# Mutating a nanobody against Clostridium thioredoxin

The target is thioredoxin from Clostridium sp.: MIKVVNSNEFKSEIEKDIVLVDFFAEWCGPCKILSSVLDELQGEFEDKVNIIKVNVDNSMDIAQQYNISNIPSLVILKKGKEVQRLIGFSPKQVIKENIDKHL

The starting nanobody (both chains are numbered sequentially): QVQLAETGGGLVQPGGARTLSCAASESISRFVLLGWYRQAPGKPRELVAEIWSDGRTNYGDSLKGRFTISRDNAANTVNLQMNNLAPEDTALYYCNAVELVNGPVDDYWGQGTQVTVSS

Here is the predicted structure of the unmutated complex.
């Protein structure tokens, strides 16, 4: 199960090498479809990629820090720094290809 | 072009019940996910109930089994039965439908119907 993090947990989780951050809200239907895609990817990446979720309604500070204006949004962090983002729903293969670029 | 129209809102006394109905301009069988959401002034929008194409349902955490979502294929509607209503249930209630079409995931919202629970 992919962890939904609060602000304190977020700071700890992004210290890992590769982190994929899923910005979502409970009212976002496409976010729910993306969540299933990420569950599959978590199994395929194992420990190579740390996948976490941020609820923009509960953690508005994180959403504002990353200038999240659309959901779903995926942000790829490498050693705590943003290297890429995908705005809107993305299919599994697109997400995988964009993460692979940074491994 | 999918259109969703909510009906059934209005003024309700505490402890009362009400059924909201969402009529779709397209067959509801084409949607992977149908749901009801609500927003009170100054609050974020929140999940009330959702129903998946395979029949699975989920409800917002605070509803304590008072609300039931169902679909009616004959009427082409998704319905929300609300029981034991309280002032905190006052909100604008929205219907949402999600479909997978050739590539991107799209969703559609209705304009909402107001439910007001008096004191």
């Amino acid at each position: 199960m992919i962890k939904v993090v609060n602000s304190n947990e977020f700071k700890s989780e992004i210290e890992k090498d590769i982190v994929l951050v899923d910005f979502f809200a409970e009212w976002c239907g496409p976010c729910k479809i993306l969540s299933s895609v990420l569950d599959e990817l978590q199994g395929e990446f194992e420990d190579k990629v740390n996948i976490i979720k941020v609820n923009v309604d509960n953690s508005m500070d994180i959403a504002q820090q990353y200038n999240i204006s659309n959901i779903p949004s995926l942000v790829i962090l490498k050693k705590g720094k943003e290297v890429q983002r995908l705005i809107g729903f993305s299919p599994k293969q697109v997400i995988k290809e964009n993460i692979d670029k940074h491994l | 072009q999918v259109q969703l129209a909510e009906t059934g809102g209005g003024l309700v006394q505490p402890g009362g019940a009400r059924t909201l109905s969402c009529a779709a301009s397209e067959s509801i069988s084409r949607f992977v996910l149908l749901g009801w959401y609500r927003q009170a002034p100054g609050k974020p929008r929140e999940l009330v109930a959702e129903i998946w194409s395979d029949g699975r349902t989920n409800y917002g955490d605070s509803l304590k089994g008072r609300f039931t979502i169902s679909r009616d294929n004959a009427a082409n509607t998704v319905n929300l039965q609300m029981n034991n209503l309280a002032p905190e249930d006052t909100a604008l209630y929205y219907c949402n439908a999600v479909e997978l079409v050739n590539g991107p995931v799209d969703d559609y919202w209705g304009q909402g119907t107001q439910v007001t629970v008096s004191s």

All structures and effects on binding are informed guesses from a structure prediction model, and none has been measured.

## Asn96→Gly and Gly103→Asn

What happens when the binder's CDR3 loop takes Asn96→Gly and Gly103→Asn together? The pair is predicted to be strongly beneficial, and this mutant replaces the starting design as the reference.

Position 96 has no stable contact with the target before or after. Gly103 had none either, but Asn103 reaches the target's Pro91, in a loop. In the framework, Leu47 gains a contact with the target's Glu26, while Tyr37 loses its hydrogen bond to the target's Lys32. Moving a glycine may let CDR3 settle differently, though neither mutation can be credited alone.

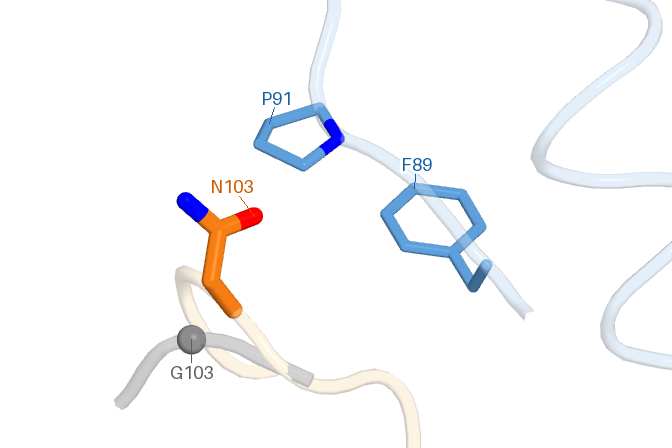
Gly103→Asn near the target's Phe89 and Pro91, with the old residue in gray, the new one in orange and target residues in blue. The close-ups each come from a single predicted structure, whose polar contacts are dashed; the text follows the consensus of the predictions, so the two can differ.

## Leu100→Arg and Asn102→Arg

How does CDR3 fare with Leu100→Arg and Asn102→Arg? The combination is predicted to be deleterious, so the reference stays.

Leu100 rested against the target's helical Ile33, whereas Arg100 finds no lasting partner. Arg102 touches Ile33 instead, from a position that had no regular contact, and the binder's Leu47 leaves Glu26. A flexible, charged arginine is plausibly a poor substitute for leucine beside a hydrophobic residue.

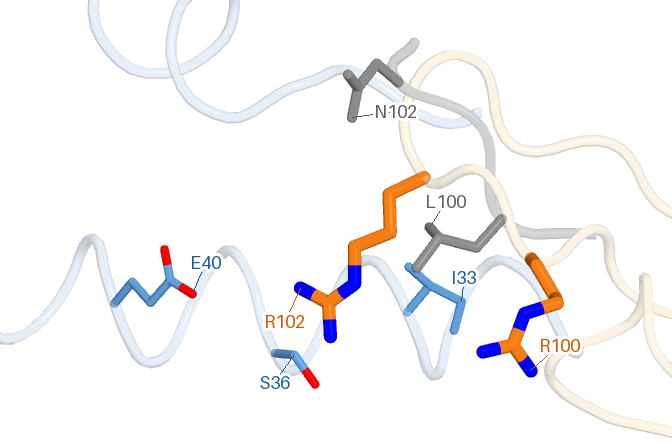
Leu100→Arg and Asn102→Arg with the target's Ile33, Ser36 and Glu40, the reference overlaid on the new pose.

## Asn103→Ile

What does Asn103→Ile do in CDR3? It is predicted to be deleterious and is not kept. Both the polar asparagine and the hydrophobic, branched isoleucine lie against the target's Pro91, so the contacts do not explain the difference.

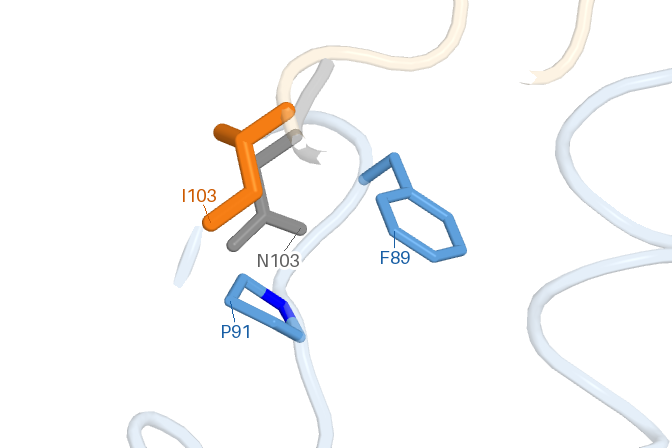
Asn103→Ile beside the target's Phe89 and Pro91.

## Glu50→Ser

What follows from Glu50→Ser in CDR2? The change is predicted to be neutral, and the reference keeps its glutamate.

Glu50 lies against the target's Lys32 and forms a salt bridge with it, while the short, uncharged serine holds no contact. The nanobody also docks differently, so this is not a clean test of what the salt bridge is worth in the original pose.

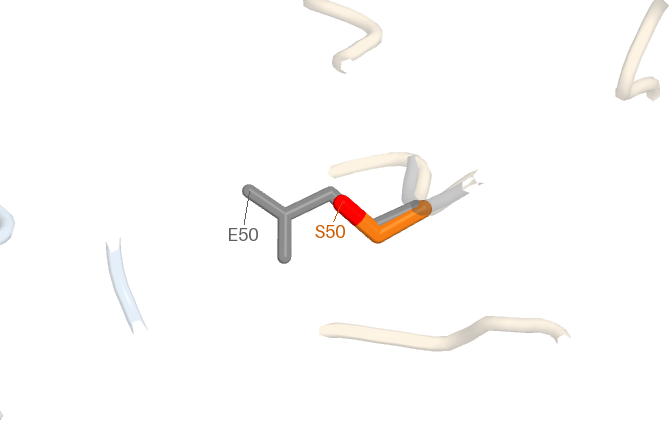
Glu50→Ser, with the reference overlaid on the new pose and no target residue near enough to draw.

## Pro104→Ile

How does the loop respond to Pro104→Ile? This mutation is predicted to be beneficial, and it joins Gly96 and Asn103 in the new reference.

Neither residue at this CDR3 position engages the target consistently, but Leu33 in the binder's CDR1 now meets the target's Gly29. Proline restricts the backbone, so removing it may let the loop relax and the binder sit closer to that helix.

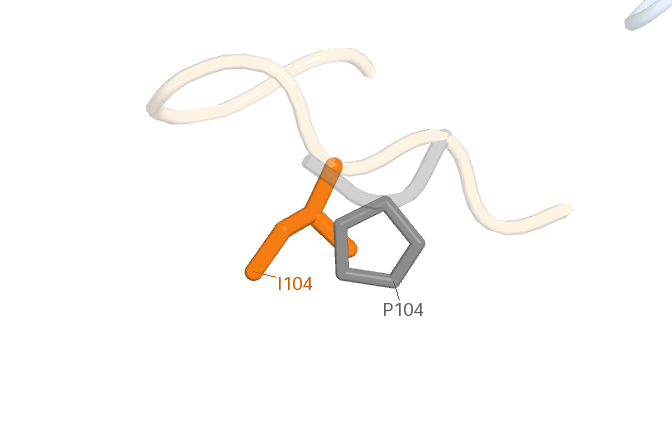
Pro104→Ile, with no target residue near enough to draw.

## Leu33→Tyr

What about Leu33→Tyr in the binder's CDR1? The mutant is predicted to be strongly deleterious and is dropped.

Leucine fits against the target's Gly29, but with tyrosine the model cannot place the nanobody reliably. Glycine has no side chain, so its neighbours approach the helix backbone closely, and a rigid aromatic ring may not fit there.

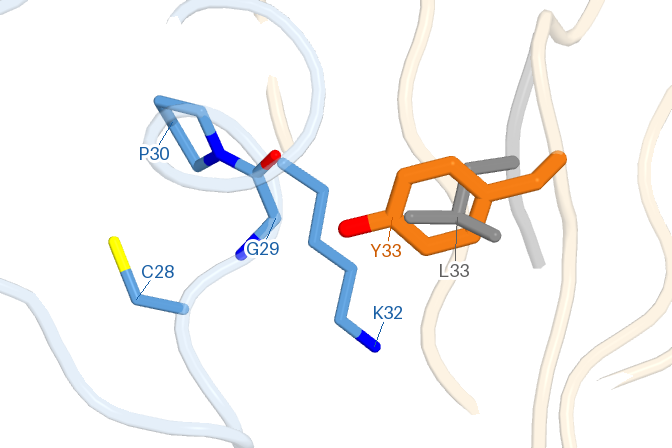
The binder's Leu33→Tyr with the target's Cys28, Gly29, Pro30 and Lys32.

## Asn102→Arg

What does Asn102→Arg do by itself? It is predicted to be neutral, leaving the reference unchanged.

Neither side chain keeps hold of the target from this CDR3 position. That points to Leu100→Arg as the likelier cause of the earlier double mutant's decline, although the reference has since acquired Ile104.

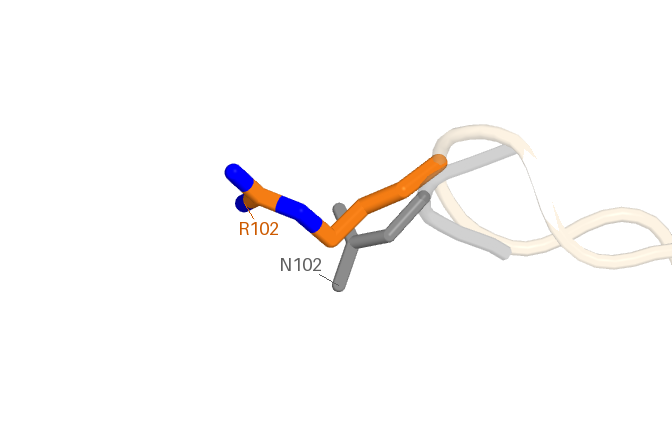
Asn102→Arg, with no target residue close enough to show.

## Trp52→Leu and Leu100→Ala

What comes of pairing Trp52→Leu in CDR2 with Leu100→Ala in CDR3? Together they are predicted to be deleterious, and neither is kept.

Trp52 covers the target's Lys32 and Ile33, and Leu100 by now only grazes Ile33. Both smaller replacements lose their contacts, and the binder's Leu33 leaves Gly29. Tryptophan's broad ring suits lysine's carbon chain and the neighbouring isoleucine, so its loss probably matters, but the two mutations are not separated here.

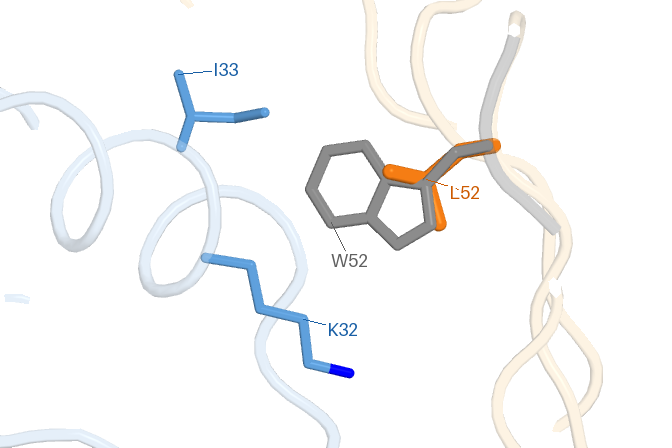
Trp52→Leu beside the target's Lys32 and Ile33.

## Leu33→Ile

Does Leu33→Ile in CDR1 change the picture? The swap is predicted to be neutral, and leucine stays. Isoleucine meets the target's Gly29 just as leucine does, suggesting that either aliphatic side chain of this size fits against the helix.

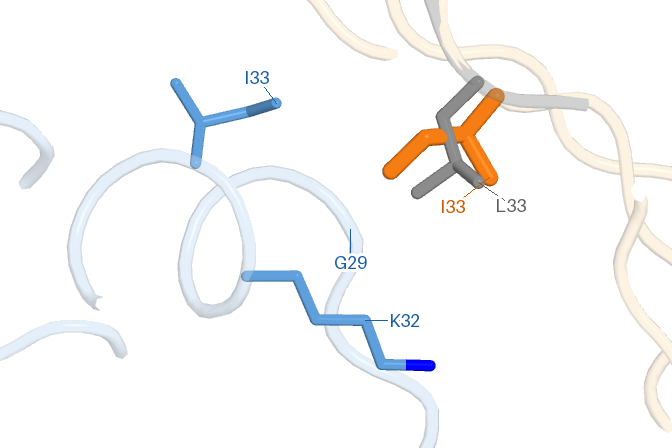
The binder's Leu33→Ile with the target's Gly29, Lys32 and Ile33.

## Leu100→Tyr and Asn103→Gly

How do Leu100→Tyr and Asn103→Gly play out in CDR3? Their net effect is predicted to be neutral, so the reference stands.

Where leucine just brushed the target's Ile33, Tyr100 lies against both Ile33 and Phe89. Meanwhile, Asn103's contact with Pro91 gives way to Gly103's faint touch on Phe89 and Pro91. Extra hydrophobic contact at one position may offset a loss at the other.

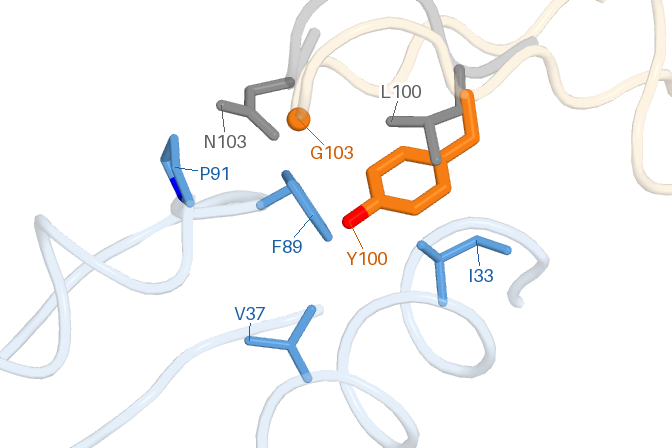
Leu100→Tyr and Asn103→Gly with the target's Ile33, Val37, Phe89 and Pro91.

## Val105→Gly

What is the effect of Val105→Gly in CDR3? It is predicted to be deleterious, and valine is retained.

Val105 nestles among the target's Pro30, Ile33 and Phe89, while glycine only skims Pro30 and Phe89. The binder's Val98 picks up Pro30, but Leu47 loses Glu26, Trp52 loses the target's Ile33, and Asn103 loses Pro91. These scattered losses suggest that valine anchors the wider interface by filling a hydrophobic patch.

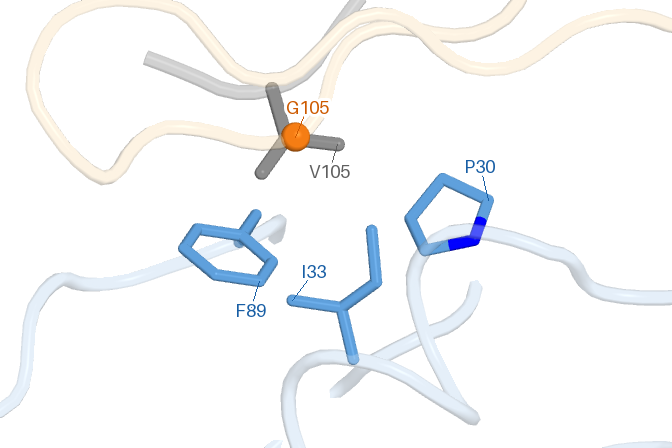
Val105→Gly among the target's Pro30, Ile33 and Phe89.

## Leu33→Ile and Val98→Thr

What if Leu33→Ile in CDR1 is combined with Val98→Thr in CDR3? This mutant is predicted to be neutral and is not carried forward.

Both positions still touch the target's Gly29, with the new isoleucine also reaching Lys32 and the threonine also reaching Pro30. Threonine is shaped much like valine, which may be why its hydroxyl is tolerated. The added contacts bring no evident gain.

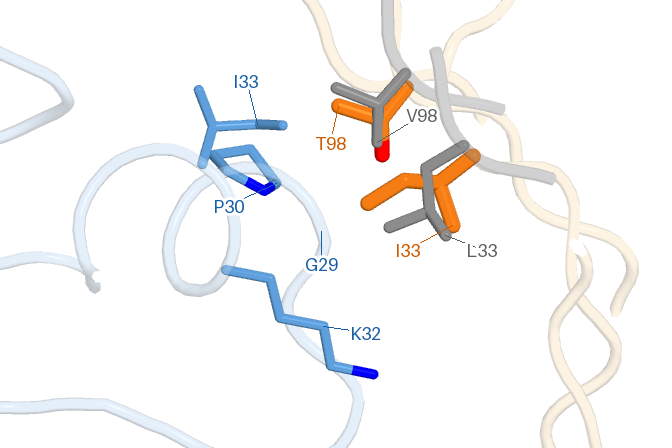
The binder's Leu33→Ile and Val98→Thr with the target's Gly29, Pro30, Lys32 and Ile33.

## Asp107→Ala

Where does Asp107→Ala in CDR3 leave the design? It is predicted to be strongly deleterious and is set aside.

Aspartate and alanine both touch the target's Pro30, so the contacts offer no explanation. The carboxylate might help hold CDR3 in shape or suit the local electrostatics, but both ideas are speculative.

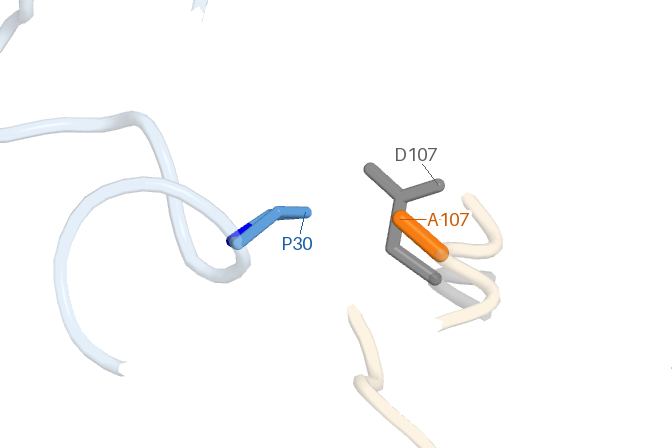
Asp107→Ala beside the target's Pro30.

## Val105→Ala and Asp107→Leu

How does CDR3 take Val105→Ala with Asp107→Leu? The pair is predicted to be strongly deleterious, and the reference holds.

In the reference, both residues meet the target's Pro30, and Val105 also meets Ile33 and Phe89. The mutant has no dependable docking position. Shrinking the valine and removing the carboxylate could each contribute, judging by the single mutations at these positions.

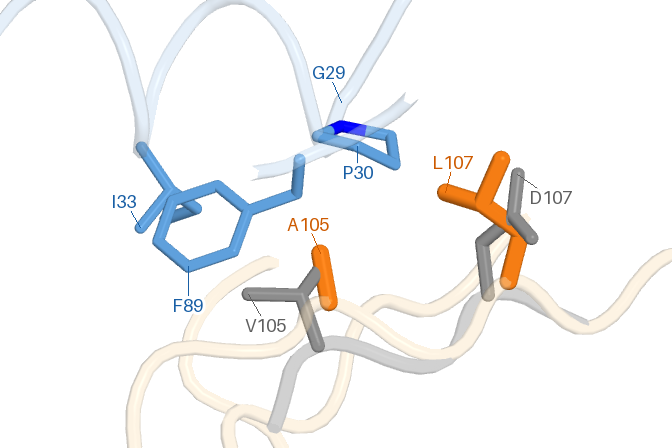
Val105→Ala and Asp107→Leu overlaid on the reference pose, with the target's Gly29, Pro30, Ile33 and Phe89.

## Glu50→Trp and Val105→Thr

What do Glu50→Trp in CDR2 and Val105→Thr in CDR3 produce? The result is predicted to be strongly deleterious, so both are discarded.

The nanobody shifts to another pose. Position 50 gives up its salt bridge with the target's Lys32, and the tryptophan instead touches Pro91 and hydrogen-bonds to the backbone of Phe89. Position 105 leaves the Pro30, Ile33 and Phe89 patch, with threonine touching the target's Val37 and forming hydrogen bonds to Glu40. These new bonds apparently cannot replace the original fit, though the cost cannot be pinned on either mutation.

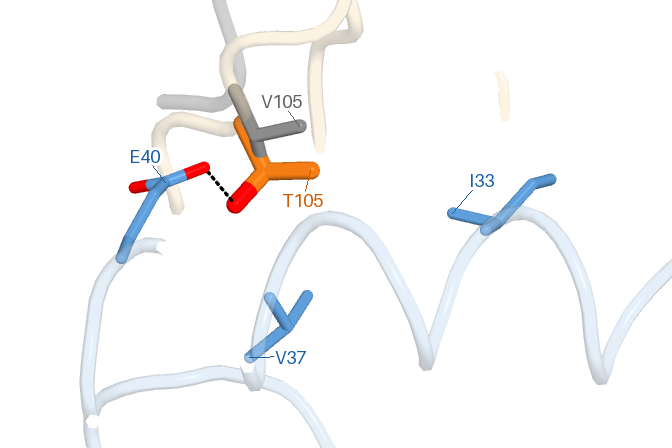
Val105→Thr with the target's Ile33, Val37 and Glu40, the reference overlaid on the new pose.

## Leu33→Phe

How does Leu33→Phe fare in CDR1? It is predicted to be strongly deleterious, and leucine remains.

Phenylalanine keeps the contact with the target's Gly29 and adds its Lys32 and Ile33, while the binder's Val98 also reaches that isoleucine. More contact does not mean a better fit. With tyrosine also disfavored and isoleucine tolerated, the likely problem is aromatic bulk rather than tyrosine's hydroxyl.

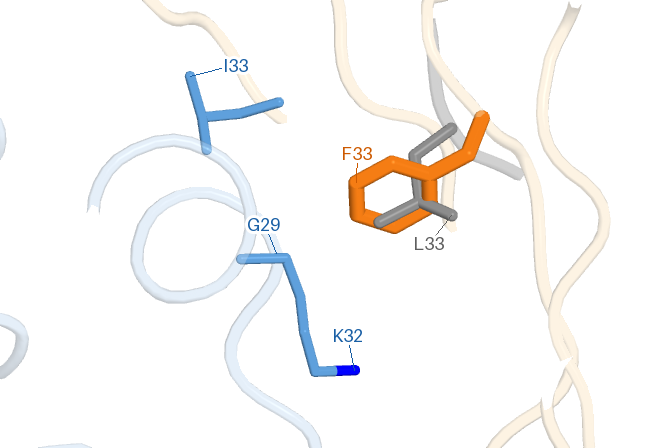
The binder's Leu33→Phe with the target's Gly29, Lys32 and Ile33.

## Val105→Gly and Asp107→Ile

What happens with Val105→Gly and Asp107→Ile in CDR3? This combination is predicted to be strongly deleterious and is not adopted.

Both original residues lie against the target's Pro30, with valine also covering Ile33 and Phe89, but the mutant cannot be placed with confidence. Val105→Gly alone was less damaging, which suggests that replacing Asp107 adds to the cost.

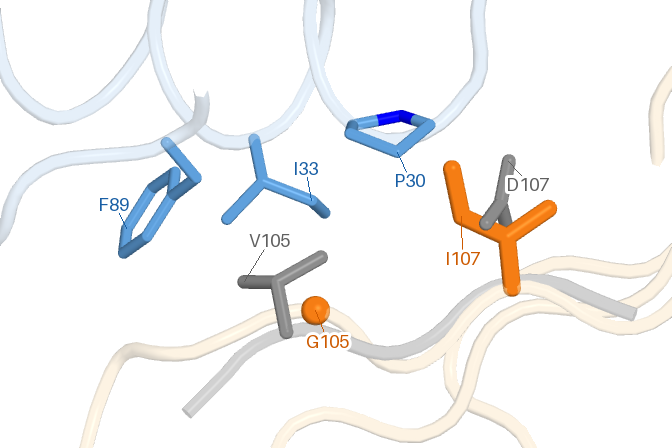
Val105→Gly and Asp107→Ile overlaid on the reference pose, with the target's Pro30, Ile33 and Phe89.

## What this thioredoxin wants from a binder

The best design carries Asn96→Gly, Gly103→Asn and Pro104→Ile. Together they are predicted to be strongly beneficial relative to the start, with moderate confidence in the modelled interface.

Its sequence is: QVQLAETGGGLVQPGGARTLSCAASESISRFVLLGWYRQAPGKPRELVAEIWSDGRTNYGDSLKGRFTISRDNAANTVNLQMNNLAPEDTALYYCGAVELVNNIVDDYWGQGTQVTVSS

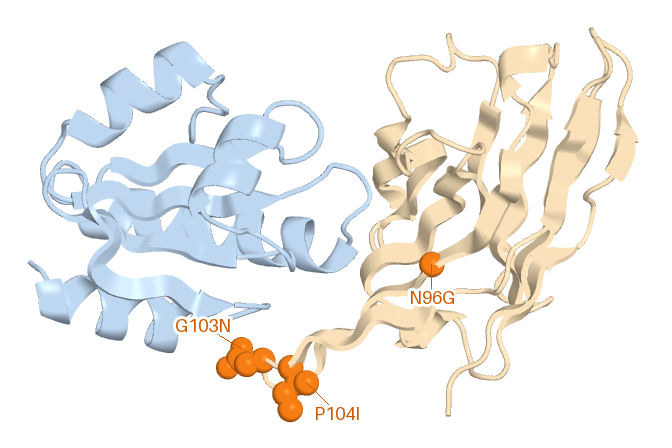
The final complex, with the target in pale blue, the binder in pale orange and the mutated side chains as orange spheres.

The predictions favor a binder that fits closely around the target's helical Gly29, Pro30, Lys32 and Ile33 and reaches the adjoining loops. On the binder, that means a compact hydrophobic Val105 against Pro30, Ile33 and Phe89, and Asp107 beside Pro30. Facing Gly29, position 33 takes leucine or isoleucine, and position 98 valine or, in the one pairing tried, threonine. Trp52 seems to supply useful aromatic cover for Lys32 and Ile33.

The binder's Glu50 pairs with Lys32, though serine does about as well in another pose. Framework residues Tyr37 and Arg45 meet the target's Trp27, and Leu47 meets Glu26, but none of these is mutated. Within CDR3, the predictions prefer asparagine to isoleucine at 103, beside the target's Pro91, and isoleucine to proline at 104, away from the target.

They argue against aromatic rings at binder position 33, stripping the side chain from Val105, nonpolar replacements for Asp107 and, more tentatively, arginine at 100.